User: The target is small ribosomal subunit protein bS16 from Polaromonas sp.

Target sequence: MVVIRLARGGSKHRPFFNIVVADKRVRRDGRFIERIGFYNPIAKGGEEGLRIAQDRLTHWLGVGAQPSPTVERLVKQGAAKAA

Starting antibody Fv, numbered sequentially along each chain: VH: QVQLVQSGAEVKKPGASVKVSCKASGYSFTVHYTNWVRQAPRQGLEWMGMIFPYAGYTRYAQKFKDRVTMTRDTSTSTVYMELSSLRSEDTAVYYCARGSSDELSSGFDYWGQGTLVTVSS VL: DIVMTQTPLSLSVTPGQPASISCRSSESLVDPLGFQQLYWYLHKPGQPPQLLIYLASNRASGVPDRFSGSGSGTDFTLKISRVEAEDVGVYYCMQTEGASYTFGGGTKVEIK

A model of the two together, with the target as the first chain:
């Protein structure tokens, strides 16, 4: 089963999250199929705090990838911003 | 102003299906989840699932997963919930509710008026 | 599914007095971003439910400031500082951290 979930952005002391497509059966160790965006909760002024590649999101949702509840909320936020 | 208007009451026999509509107005329909919640007589609220009209993404509560289908028509800003293989315990008021667009929240900020579905033999 | 347990099942309150409703979850409601995915609704007779509190502690638009939410993790509280006649109804907590959203069993609030 393919999922869309958050993965921490690694070495920074500040919170940063990648939005990744992964196989659910593979451990949550940073391995993934594709990175489709990011979320930076400490971004200033609402600029570049959330980015989702809309064409990639549409593709993965269309083939049945299951976003986590948190990713569902980010997708909603991103869609509202793009509009 | 934000409004969700549901289809009228239905009476069904066990084994039938029901399809309830929810017409949205006053907001950007495609960028909000639409949730379905029901309440059986003398019971609490029960979430059934949701649809994101952008791309038609759906997620269903495990209890209803095999019997519920949610669809939308973006040209009319309308969501549909269809429940199949009806039983008497499916007698309830069914609500549609808009998911908030704010603050990474999933709160249901606006609700339809409710649709009574009665399942009786 | 995450089980939500509300207490008490009912309250009978003298007008102007405070009320407190507890909601406990079988699992933590803290999401990966640190938000408490917990909501409070009021279902008044003859009306659809209305959102009172989102993300555990934030009042929804138009909700009087006598309503407040608090708590974290698995233990949450809704308080009404001075109960008014219009506050009669059934109060529900709801979680959205799980794959299925679930409500508490409800707390009926009445005026005595």
């Amino acid at each position: 089963m393919v999922v869309i979930r958050l993965a921490r952005g690694g070495s920074k002391h500040r919170p940063f999250f990648n939005i990744v497509v992964a196989d659910k059966r593979v451990r949550r160790d940073g391995r993934f199929i594709e990175r489709i965006g990011f979320y930076n909760p400490i971004a200033k002024g609402g600029e570049e705090g959330l980015r989702i590649a809309q064409d990639r999101l549409t593709h993965w949702l269309g083939v049945g990838a299951q976003p986590s509840p948190t990713v569902e909320r980010l997708v909603k936020q991103g869609a509202a911003k793009a509009a | 102003q934000v409004q969700l208007v549901q289809s009228g009451a239905e009476v069904k026999k066990p084994g039938a299906s029901v399809k309830v509509s929810c017409k949205a107005s006053g907001y950007s329909f495609t960028v909000h989840y639409t949730n379905w919640v029901r309440q059986a007589p003398r019971q609490g609220l029960e979430w059934m699932g949701m649809i994101f009209p952008y791309a038609g993404y759906t997620r269903y509560a495990q209890k209803f997963k095999d019997r519920v289908t949610m669809t939308r028509d973006t040209s009319t800003s309308t969501v549909y919930m269809e429940l199949s293989s009806l039983r008497s315990e499916d007698t309830a008021v069914y609500y549609c509710a808009r998911g908030s667009s704010d603050e990474l929240s999933s709160g249901f900020d606006y609700w339809g008026q409710g649709t009574l579905v009665t399942v009786s033999s | 599914d995450i089980v939500m347990t509300q207490t008490p099942l009912s309250l009978s309150v003298t007008p102007g007095q405070p009320a407190s409703i507890s909601c406990r979850s079988s699992e933590s409601l803290v999401d990966p971003l640190g938000f408490q995915q917990l909501y409070w609704y009021l279902h008044k007779p003859g009306q659809p439910p209305q959102l009172l509190i989102y993300l555990a502690s934030n009042r929804a638009s138009g909700v009087p400031d006598r309503f407040s939410g608090s708590g974290s993790g698995t233990d949450f509280t809704l308080k009404i500082s001075r109960v008014e006649a219009e506050d009669v109804g059934v109060y529900y907590c709801m979680q959205t951290e799980g794959a299925s959203y679930t409500f508490g069993g409800g707390t009926k609030v009445e005026i005595k």

Model: All structures and binding effects here come from prediction rather than measurement.

User: With HC and LC marking the antibody's heavy and light chains, and target residues unprefixed, is HC V31W with HC D102I favourable?

Model: HC V31 rests on A79 and A80, and HC D102 grazes K76. The pair is predicted to be very unfavourable. No reliable pose emerges, so contacts cannot explain the loss.

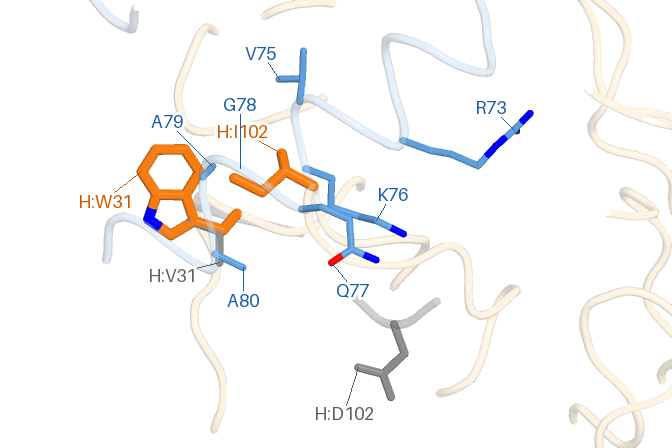
HC V31W and HC D102I on the parent's pose near K76, A79 and A80, with old side chains gray, new ones orange and target residues blue. Here and below, any dashes link polar atoms that lie close in one sampled model; the text goes by what most predictions agree on, which may be fewer bonds.

User: Does the antibody attach better after HC M50S and HC Y57W?

Model: HC M50 brushes E72, while HC Y57 lies against L61, P67 and E72 and hydrogen-bonds to E72. The mutant is predicted to attach less well. The serine makes no lasting contact, and the tryptophan shifts to L57, L61 and V75. Losing the E72 bond may outweigh the contacts gained by LC.

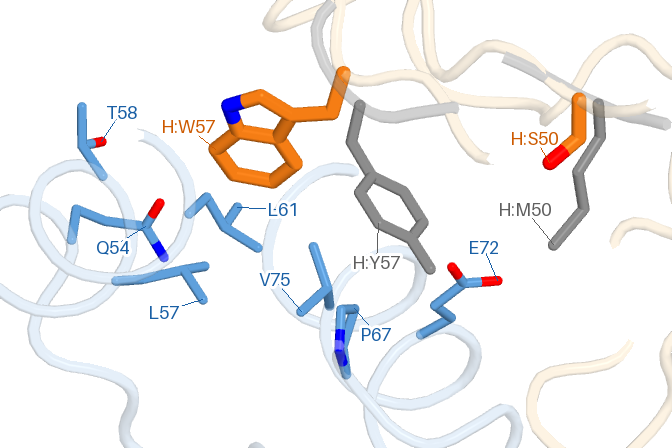
HC Y57W and HC M50S with L57, L61, P67, E72 and V75.

User: How does predicted affinity change with HC L104H and LC A99L?

Model: HC L104 sits against Y39, R73, L74 and Q77; LC A99 has no stable contact. Predicted affinity rises, and this becomes the parent sequence. The histidine only skims Y39 and R73, but LC L99 reaches Q66 and P69. HC E103 now meets Q77, and hydrogen bonds join the HC D102 backbone to K76 and LC Q37 to R73. Added nonpolar contact or a resettled HC loop could be responsible.

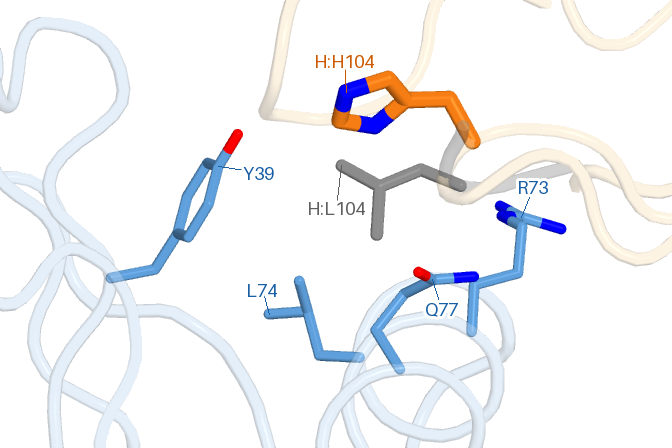
HC L104H with Y39, R73, L74 and Q77.

User: Does the LC L33F, LC Y101F mutant gain or lose affinity?

Model: LC L33 nestles among L6, F17, Y39 and T70, and LC Y101 lightly touches E72 and R73. The mutant loses much of its predicted affinity. The antibody docks differently, with LC F33 on K24, V26, R27 and R28 and LC F101 disengaged. The original patch may fit leucine better than a ring, though the lost hydroxyl could also matter.

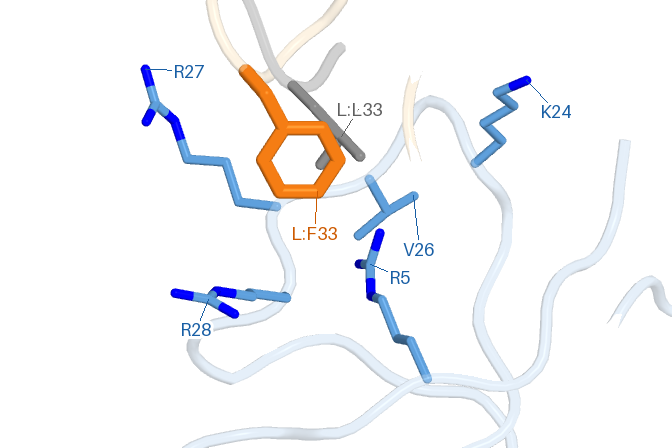
LC L33F with K24, V26, R27 and R28, the parent overlaid on the new pose.

User: Is HC V31K with HC Y57P favourable?

Model: HC V31 touches A79 and A80; HC Y57 spans L61, P67 and E72. The prediction is unfavourable. The lysine moves to A80 and A83, and the proline keeps only L61. Although HC R59 gains a bond to the P67 backbone, losing the tyrosine's ring and E72 bond probably costs more.

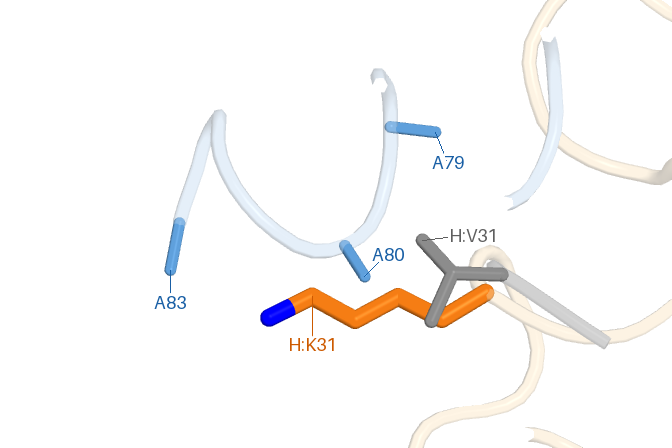
HC V31K with A79, A80 and A83.

User: Does it attach better after HC A55L and LC L99M?

Model: HC A55 has no persistent contact, and LC L99 lies on Q66 and P69. It is predicted to attach better, so both changes enter the parent sequence. HC L55 just reaches L57, T58, L61 and V75, while the methionine keeps Q66 and P69. Extra nonpolar coverage or methionine's flexibility may help, but neither change is tested alone.

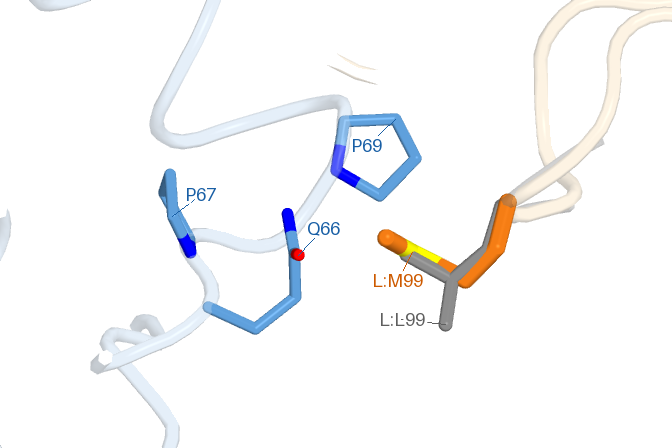
LC L99M with Q66, P67 and P69.

User: What happens to predicted affinity with HC R59H and LC M99V?

Model: HC R59 forms a salt bridge with E72, and LC M99 covers Q66 and P69. Predicted affinity falls sharply. There is no dependable pose, but a mostly neutral histidine would likely give up the bridge, and valine has less reach.

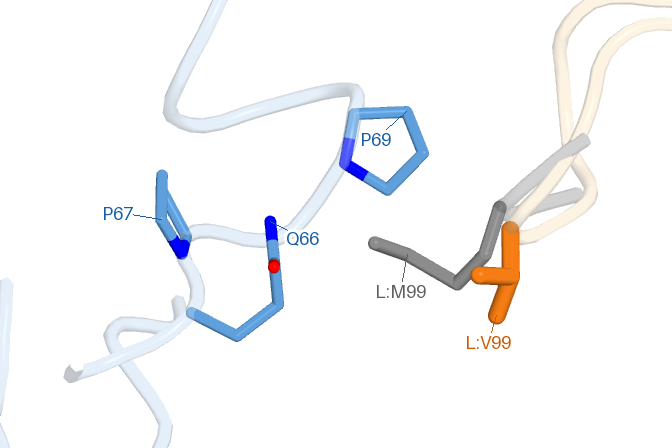
LC M99V on the parent's pose, with Q66, P67 and P69.

User: Do HC D102N and HC E103K gain or lose affinity?

Model: The HC D102 backbone bonds to K76, and HC E103 leans on Q77. A large loss is predicted, with no trustworthy pose. Making this loop more positive beside R73 and K76 plausibly causes repulsion.

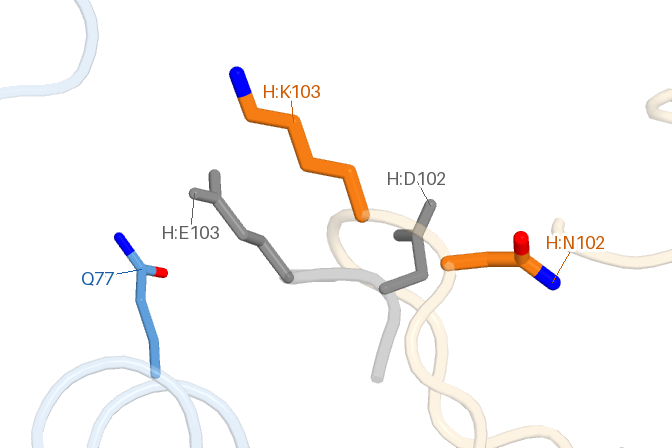
HC E103K and HC D102N on the parent's pose, with Q77.

User: Is HC Y33A with HC M50R favourable?

Model: HC Y33 lies along E72 and K76 and bonds to the E72 backbone; HC M50 also touches E72. The prediction is strongly unfavourable. The arginine makes a salt bridge to E72, but the alanine disengages, and HC F52, HC Y57 and HC R59 each lose a contact. The new charge pair apparently cannot replace the ring, and may crowd its neighbours.

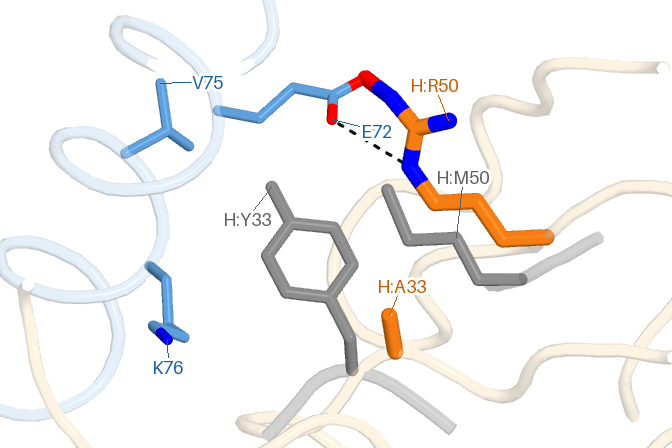
HC Y33A and HC M50R with E72, V75 and K76.

User: Does it attach better after HC F52W and HC Y57I?

Model: HC F52 covers V75, K76 and A79. HC Y57 touches L61 and P67 and now bonds to both Q66 and E72. Weaker attachment is predicted. The tryptophan retains only V75, the isoleucine only L61, and other contacts with A79, E72 and K76 disappear. Like tryptophan and proline at HC 57, isoleucine lacks the hydroxyl, which may contribute.

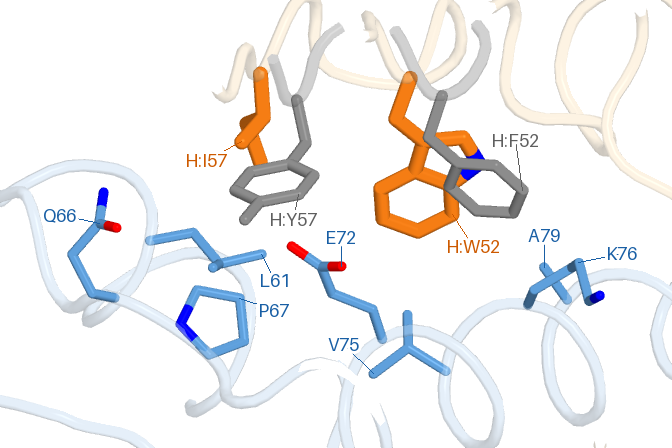
HC Y57I and HC F52W with L61, Q66, E72, V75 and A79.

User: How does predicted affinity respond to HC F52E and HC E103D?

Model: HC F52 sits on V75, K76 and A79, and HC E103 on Q77. Predicted affinity falls steeply. The aspartate keeps Q77, while HC E52 forms a salt bridge with K76 but leaves V75 and A79. HC V31 and HC Y54 lose A79 too, suggesting that this helix face needs nonpolar cover more than another charge.

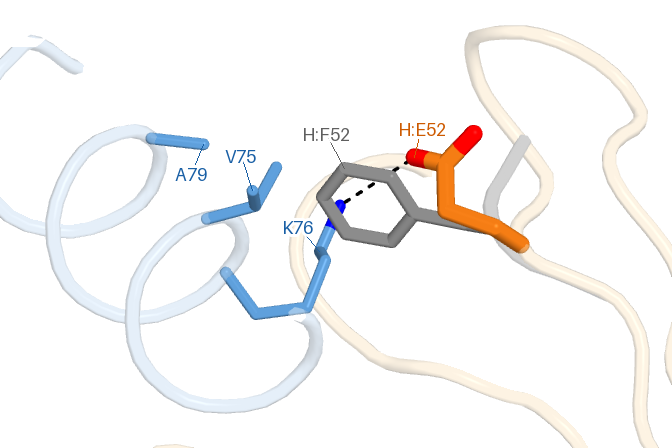
HC F52E with V75, K76 and A79.

User: Does the HC F52H, LC L33Y mutant gain or lose affinity?

Model: HC F52 contacts V75, K76 and A79; LC L33 contacts L6, F17, Y39 and T70. It loses heavily in predicted affinity and has no convincing pose. Both changes add polarity at largely nonpolar sites, a possible cause.

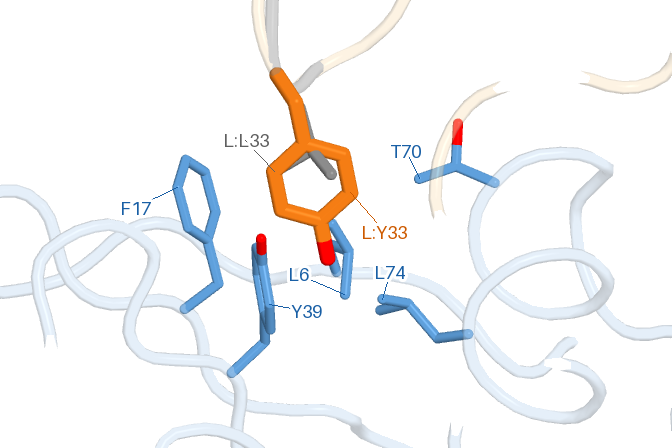
LC L33Y on the parent's pose, with L6, F17, Y39 and T70.

User: Is HC S100N with HC S101V favourable?

Model: The HC S100 backbone bonds to K76, which HC S101 grazes. The pair is predicted to be unfavourable. The asparagine merely rests against K76, the valine makes no lasting contact, and HC D102 and HC S105 also lose their backbone bonds to K76. Small serines may let the loop curl around this lysine.

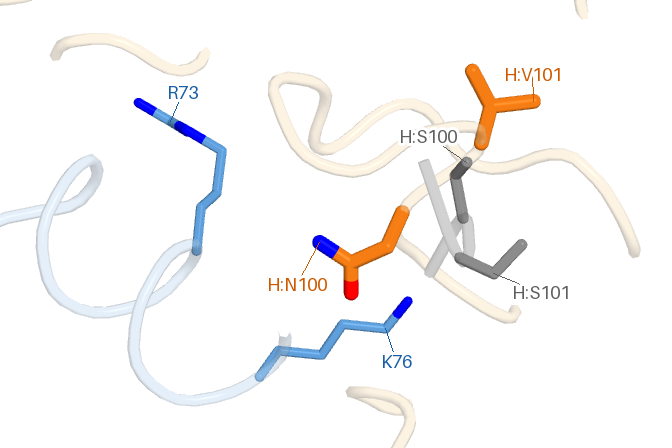
HC S100N and HC S101V with R73 and K76.

User: Does it attach better after HC D102Y and LC E97D?

Model: HC D102 holds K76 through its backbone, and LC E97 brushes P69 and R73. It is predicted to attach far less well, with a pose too uncertain to explain why. Every replacement of HC D102 so far removes a possibly useful negative charge, though always alongside another change.

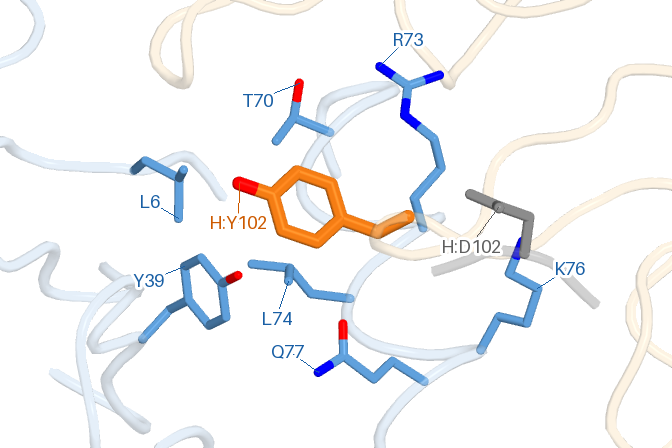
HC D102Y on the parent's pose, with Y39, R73, K76 and Q77.

User: What do LC L33D and LC Q37D do to predicted affinity?

Model: LC L33 fills the patch of L6, F17, Y39 and T70, and LC Q37 hydrogen-bonds to R73. Predicted affinity falls greatly. LC D33 keeps only Y39. LC D37 forms a salt bridge with R73, but HC S106 and LC T96 lose their bonds to it. Charge on a nonpolar patch and a disturbed R73 network are both likely costs.

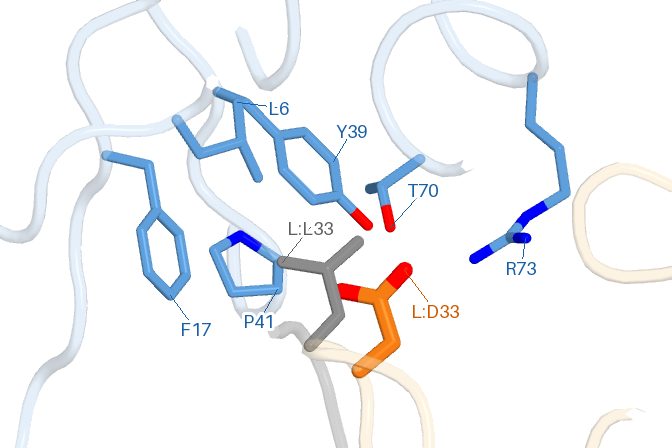
LC L33D with L6, F17, Y39 and T70.

User: Which sequence ranks highest overall?

Model: The one carrying HC A55L, HC L104H and LC A99M, which is predicted to bind far better than the start: VH: QVQLVQSGAEVKKPGASVKVSCKASGYSFTVHYTNWVRQAPRQGLEWMGMIFPYLGYTRYAQKFKDRVTMTRDTSTSTVYMELSSLRSEDTAVYYCARGSSDEHSSGFDYWGQGTLVTVSS VL: DIVMTQTPLSLSVTPGQPASISCRSSESLVDPLGFQQLYWYLHKPGQPPQLLIYLASNRASGVPDRFSGSGSGTDFTLKISRVEAEDVGVYYCMQTEGMSYTFGGGTKVEIK

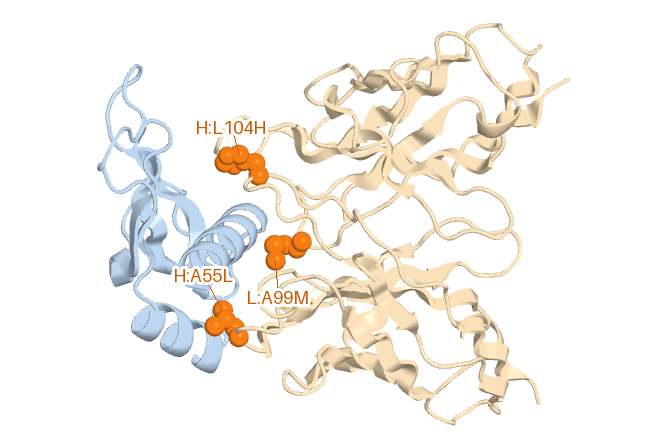
The whole final complex, target pale blue and antibody pale orange, with side chains that differ from the start as orange spheres.

User: What does this target want from a binder?

Model: The predictions favour a grip on the helix running from P69 to A80, although paired changes leave individual roles inferred. E72 suits tyrosines at HC 33 and HC 57 and arginine at HC 59. R73 takes a salt bridge from LC D31 and hydrogen bonds from LC Q37, LC T96 and HC S106. K76 suits backbone bonds from an HC loop that keeps small serines at 100 and 101 and acids at 102 and 103.

Around that polar core, they favour nonpolar side chains: phenylalanine at HC 52 over V75 and A79, valine at HC 31, leucine at LC 33 against L6, F17 and Y39, and methionine or leucine at LC 99 on Q66 and P69. Leucine at HC 55 and histidine at HC 104 accompany predicted gains despite light contact.

They disfavour larger rings or polar groups at HC 52 and LC 33, added positive charge near K76, and trading existing packing for a new salt bridge.